The target is human Neuralized-like protein 4 (NEURL4).

Target sequence: TLEFLENHGKNILLSNGNRTATRVASYNQGIVVINQPLVPQLLVQVRIDFLNRQWTSSLVLGVITCAPERLNFPASACALKRAAWLLRGRGVFHNGLKICEKFGPNLDTCPEGTILGLRLDSSGGLHLHVNGVDQGVAVPDVPQPCHALVDLYGQCEQVTIVNP

Starting binder sequence: SKYRVTIEVEGDPEALKRVALMIRWIAEKLGLKVEIEVKDGKLRITIEGLSEELAKELAEYLKILAEDWGLKVEVKIEES

Structure prediction before any mutation:
């Protein structure tokens, strides 16, 4: 069963059998990680439940390629300098370096109810899905094992893991 | 002033192939020319035409990238 790991950002409260993550303070410290590694047949999907439009930036979505259970998370995912491939706004980031300026929709403008998905293809390519529609390959080859990561940053105050 | 980053990478042959392709893809996205060659049973990757600041950033980035694939890496920055 897909759940958020108990190891998470300090402003996160887990609920709904650890399938819902809520950022309960501030604008950061909201990193959560999915408990199972991605495999080619697994589409991890989260729904944006609550947004606070007072902030200009929203959630970050991506993967980490290191063991997540004892990882010390920084205040935001984009501060990860190791083992992280991230989607922020329209950009693709790896270990703090912006690799691609424009990929897929702008995550900062996704409304409540949007379902965002991550999966690996058979070549290790990372795909983003938005409301069931494959947006293509964000990253052509990601080391395995890797785990899906969501940073409930800025606007994003709650997400829930949903079944495919 | 222009700088060059050279990395020499060794380890599992399949991981070397995948890292080489990934580094080529990243260099393309960043608008950088990369040369990749096999020498003495190791993969040697060279990126030229860098500012000093970018060379330092890329050297650290490429080292960590190769290590994330389980490979042994040595990195060198030179003024060119």
């Amino acid at each position: 069963t897909l759940e958020f790991l108990e190891n998470h950002g300090k402003n996160i409260l887990l609920s709904n059998g650890n399938r819902t993550a809520t950022r309960v303070a501030s604008y950061n410290q909201g990193i959560v990680v999915i408990n199972q590694p991605l495999v080619p047949q697994l589409l991890v999907q989260v729904r944006i439940d609550f947004l606070n439009r007072q902030w200009t930036s929203s959630l970050v979505l991506g993967v980490i390629t290191c063991a997540p259970e004892r990882l010390n998370f920084p205040a935001s995912a984009c501060a990860l300098k190791r083992a992280a491939w991230l989607l922020r706004g329209r950009g693709v980031f790896h270990n703090g370096l912006k690799i691609c300026e424009k990929f897929g929709p702008n995550l900062d403008t996704c409304p409540e109810g949007t379902i965002l998905g991550l999966r690996l293809d058979s070549s290790g390519g990372l795909h983003l899905h938005v409301n069931g529609v494959d947006q293509g390959v964000a990253v052509p080859d990601v080391p395995q094992p890797c785990h899906a990561l969501v940073d409930l940053y800025g606007q994003c105050e709650q997400v829930t893991i949903v079944n495919p | 002033s222009k700088y060059r980053v050279t990395i020499e990478v060794e380890g599992d042959p399949e991981a070397l192939k995948r890292v080489a392709l990934m580094i080529r893809w990243i260099a393309e996205k960043l608008g950088l020319k990369v040369e990749i060659e096999v020498k003495d049973g190791k993969l040697r990757i060279t990126i030229e035409g860098l500012s000093e600041e970018l060379a330092k950033e890329l050297a650290e980035y490429l080292k960590i990238l190769a290590e994330d694939w389980g490979l042994k890496v040595e990195v060198k920055i030179e003024e060119s």

All structures and outcomes here are computed, not measured, with each effect judged by comparing predicted interfaces.

## Design 1: I26F+I64L

With I26F+I64L, computed binding goes down sharply. In the starting binder, I26 on helix 1 grazes the target's W85 and I99, while I64 on helix 2 rests against its R82. The variant has no reliable pose, so its contacts cannot be read. The larger phenylalanine may crowd the interface, but the two swaps cannot be judged separately.

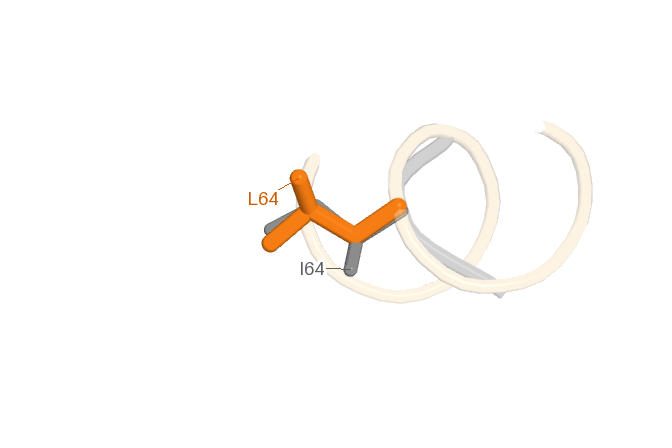
I64L with the old binder laid onto the new pose, the old side chain gray and the new orange; target residues, blue in other close-ups, are too distant to appear. Dashes in these pictures mark polar contacts in a single prediction; the discussion ignores those that don't recur across predictions.

## Design 2: I64L+S80T

The pair I64L+S80T is predicted to bind worse than the start, which remains the working design. Leucine lies against the target's R82 as isoleucine did, and the binder's terminal position 80 has no lasting target contact in either form. The contacts do not explain the loss.

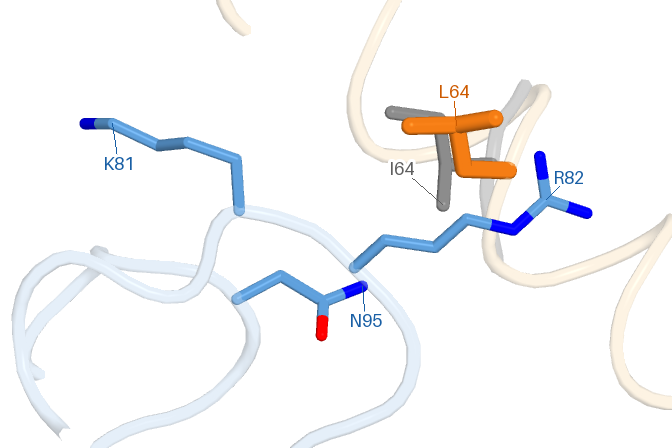
I64L beside the target's K81, R82 and N95.

## Design 3: L54F+I64L

The predicted effect of L54F+I64L is negative. On helix 2, F54 reaches the target's L97, which leucine did not, and L64 keeps the contact with target R82. Other contacts rearrange: binder W25 gains the target's A138 and V139, but binder K29, L65 and W69 lose its I99, H94 and D141, respectively. These losses may outweigh the added packing.

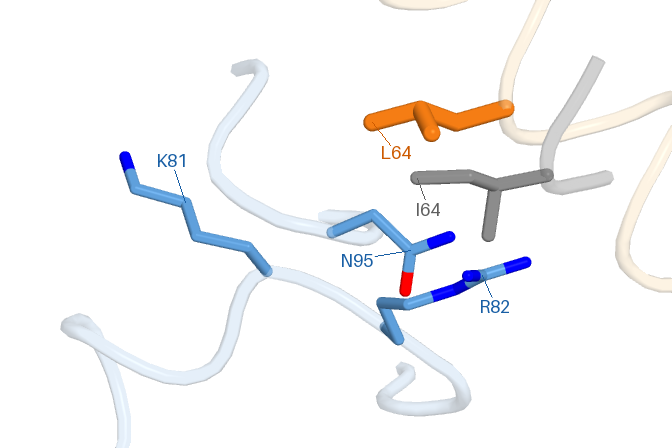
I64L with K81, R82 and N95 of the target.

## Design 4: R18Y+M22L+I64L

Combining R18Y+M22L+I64L gives a poorer predicted binder. On helix 1, R18 forms a salt bridge with the target's D141; tyrosine instead hydrogen-bonds to that residue's backbone and lies against both it and P143. Binder M22 spans the target's W85, P140 and D141, whereas the shorter leucine keeps only W85. The pose shifts and binder position 64 loses target R82, so thinner packing is a plausible cause.

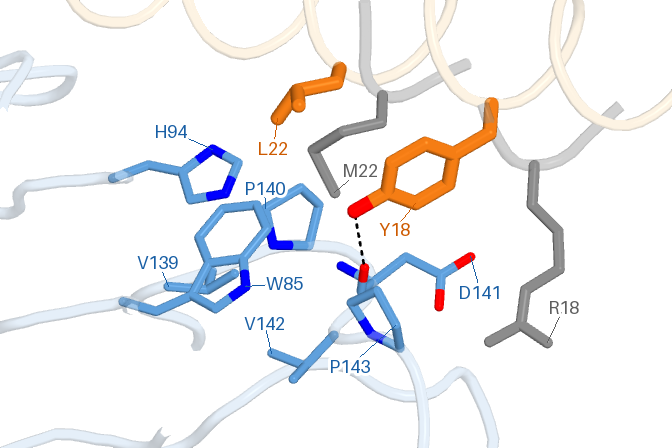
M22L and R18Y among target residues including W85, P140, D141 and P143.

## Design 5: R18Y+M22L+L58M+D68E+S80E

Computed binding goes up with R18Y+M22L+L58M+D68E+S80E, and this becomes the working design. Binder Y18 and L22 repeat their contacts from design 4. On helix 2, the flexible M58 settles against the target's L97, which leucine only brushed. D68E gives up a salt bridge to target R82, keeps a hydrogen bond to the backbone of target A83 and adds one to target N95, perhaps through glutamate's longer reach. Position 80 stays out of contact. The helix 2 swaps are plausible contributors, but neither is tested alone, and this design also retains I64.

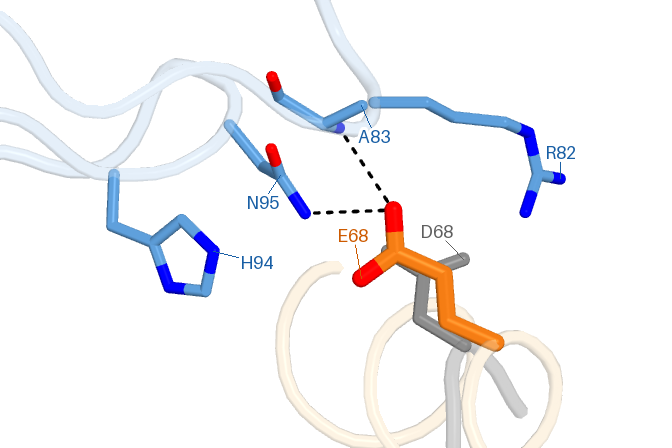
D68E near the target's R82, A83, H94 and N95, with the old binder laid onto the new pose.

## Design 6: I26W+I64E+W69I

By the model, I26W+I64E+W69I is far less likely to bind. In the working design, I26, I64 and W69 lean on the target's I99, R82 and P143, respectively; the variant cannot be placed with confidence. As in design 1, an aromatic residue at binder position 26 accompanies a large loss, hinting at limited room, though the new charge at 64 or the missing ring at 69 could also be responsible.

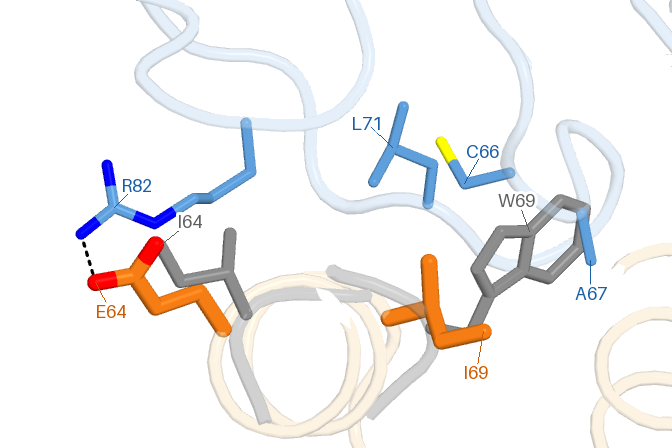
I64E and W69I with the target's C66, A67, L71 and R82, the old binder overlaid on the new pose.

## Design 7: E14R+L21R+L30M+I64L+E80S

The set E14R+L21R+L30M+I64L+E80S is predicted to bind better and is carried forward. On helix 1, L21 had no steady partner, but arginine forms a salt bridge with the target's D141, restoring the kind of pairing lost with R18Y. Binder M30 covers target I99 as leucine did, and positions 14 and 80 make no lasting contact.

Binder L64 leaves the target's R82 and just skims K81, while binder E67 loses its salt bridge to R82. The new charge pair may drive the gain, although no variant isolates it. I64L, previously seen only in poorer designs, is evidently tolerable in this company.

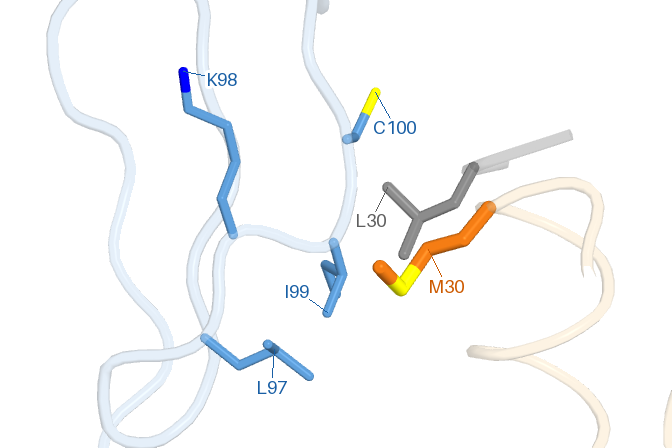
L30M beside the target's L97, K98, I99 and C100.

## Design 8: R14E+L54M

Computed binding is about unchanged by R14E+L54M, so the working design stands. Binder position 14 stays free of the target with either charge, and methionine at 54 only grazes target L97, much as leucine does.

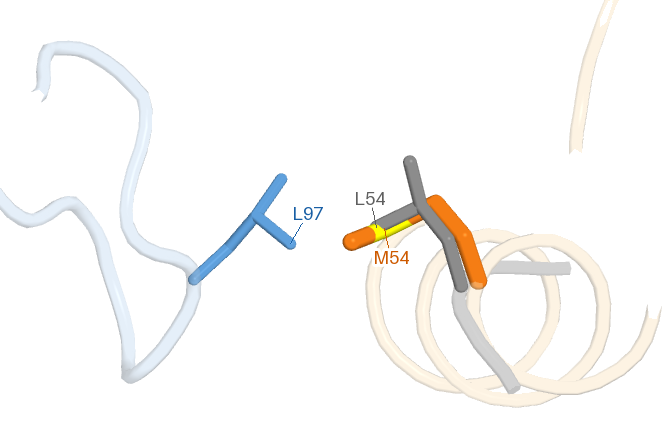
L54M next to the target's L97.

## Design 9: V34L+K63E

The predicted effect of V34L+K63E is roughly neutral, and neither swap is kept. Binder positions 34, on strand 2, and 63, on helix 2, have no stable target contact before or after. Binder M30 loses its packing against target I99 at no evident net cost.

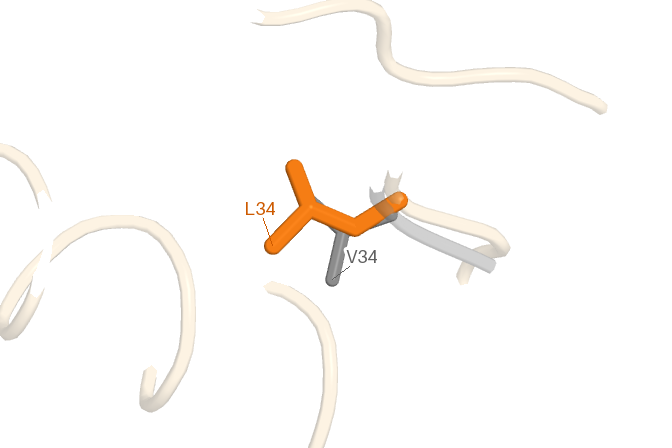
V34L, with no target residue near enough to draw.

## Design 10: R14E+K42T

With R14E+K42T, computed binding goes down. Both swaps remove positive charge from the binder, on helix 1 and strand 3, but neither site engages the target in either form. The contacts offer no clear explanation.

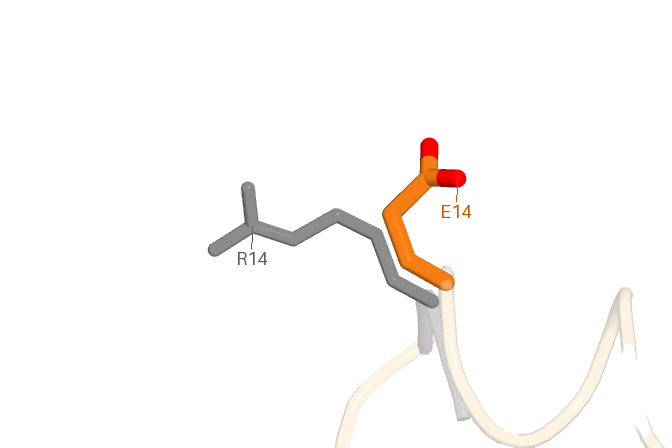
R14E, with no target residue within drawing range.

## Design 11: R21N+L54V+M58L

The variant R21N+L54V+M58L is a poorer predicted binder. The short, neutral N21 loses the salt bridge to target D141. Binder V54 no longer reaches target L97, and L58 only brushes it; binder E68 also loses its contacts with the target's R82 and A83. The result fits a need for reach at positions 21 and 58, without showing which matters more.

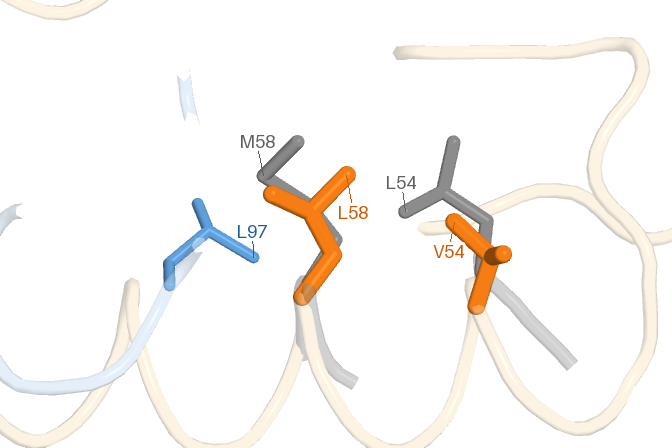
M58L and L54V around the target's L97.

## Design 12: R14E+I47L+K63A

The model finds R14E+I47L+K63A more likely to bind, making it the working design. None of these binder sites, on helix 1, strand 3 and helix 2, holds a target contact before or after. Elsewhere, binder W25 gains packing against target W85, and binder K29 against target I99. An indirect adjustment of helix 1 is possible. R14E has now appeared in neutral, poorer and better designs, so it cannot be credited alone.

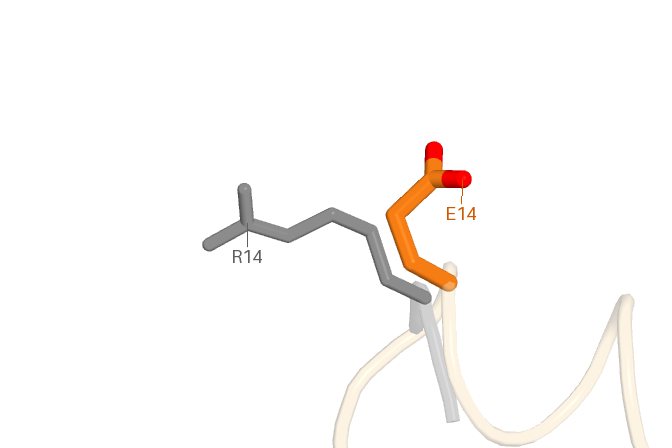
R14E, too far from the target for any of its residues to be shown.

## Design 13: M30I+Y61I

Computed binding falls steeply with M30I+Y61I. In the working design, M30 lies against target I99, while Y61 on helix 2 hydrogen-bonds to the target's H94 and nestles against H94, N95 and L97. No dependable pose emerges for the variant. Isoleucine offers neither tyrosine's ring nor its hydroxyl, making Y61I a likely cause, though branching at position 30 may contribute.

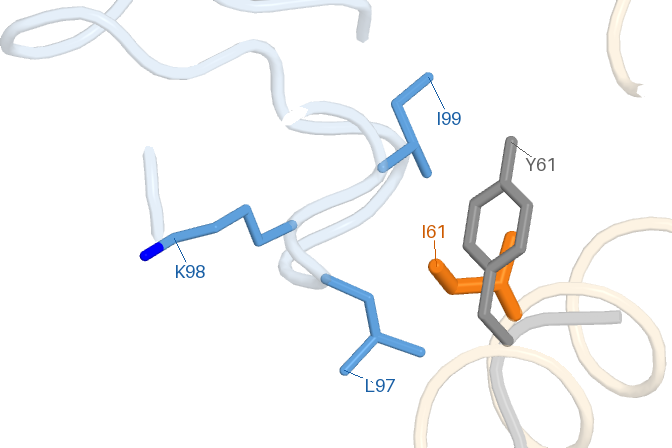
Y61I with the target's L97, K98 and I99, the old binder superimposed on the new pose.

## Design 14: L54F+E57T

The pair L54F+E57T is predicted to bind much worse. Binder position 54 trades a light touch on target L97 for packing against I99. Nearby on helix 2, E57 rested on target L97, but the shorter threonine only skims L97 and K98. The pose shifts: binder Y18 loses its backbone hydrogen bond to target D141 and its contact with P143, and binder W25 leaves target W85. As in design 3, the phenylalanine's new contact comes with losses elsewhere.

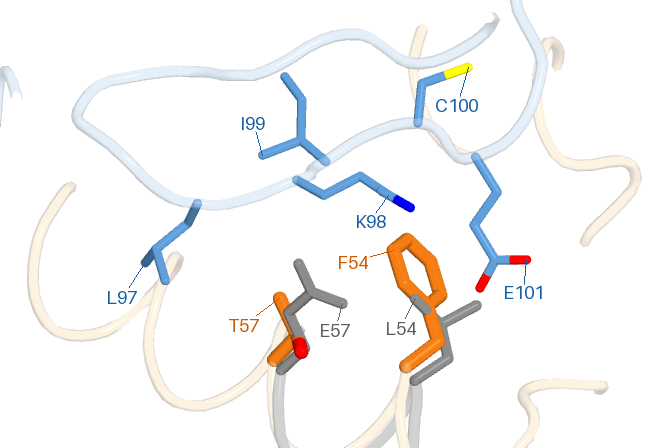
L54F and E57T along the target's L97, K98, I99, C100 and E101.

## What the predictions favor

Design 12 is the best overall, a far better predicted binder than the start, with a confidently modelled interface.

Final sequence: SKYRVTIEVEGDPEALKYVARLIRWIAEKMGLKVEIEVKDGKLRITLEGLSEELAKEMAEYLALLAEEWGLKVEVKIEES

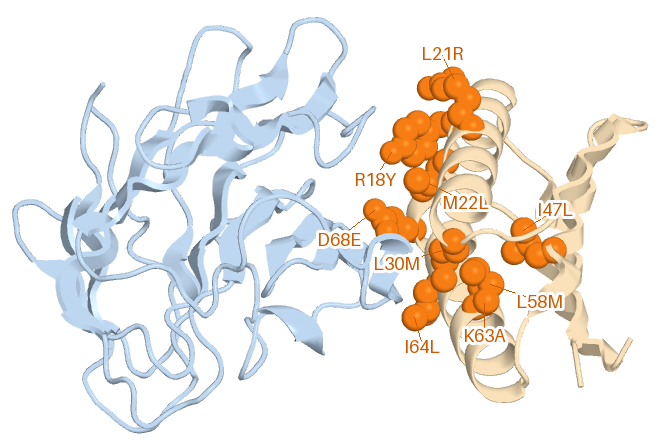
The final complex, with the target pale blue, the binder pale orange and side chains that differ from the start as orange spheres.

The predictions favor two helices that combine nonpolar packing with well-placed polar groups, although grouped swaps leave each residue's share uncertain. On binder helix 1, a tyrosine at 18 and a long, positive side chain at 21 meet the backbone and charge of target D141. Binder L22, W25, I26 and M30, joined by K29, cover the target's hydrophobic W85, I99 and P140.

On binder helix 2, the favored pattern has long, flexible side chains at 57 and 58 against target L97, and tyrosine at 61 against the target's H94, N95 and L97. Glutamate at binder position 68 hydrogen-bonds to the target's A83 backbone and N95, and tryptophan at 69 rests on target P143. Salt bridges to target R82 appear dispensable.

In the binder, the predictions argue against bulky aromatics at 26 and 54, shorter side chains at 21, 57 and 58, and removal of the rings at 61 and 69. An added contact is no assurance of better predicted binding when others are lost along with it.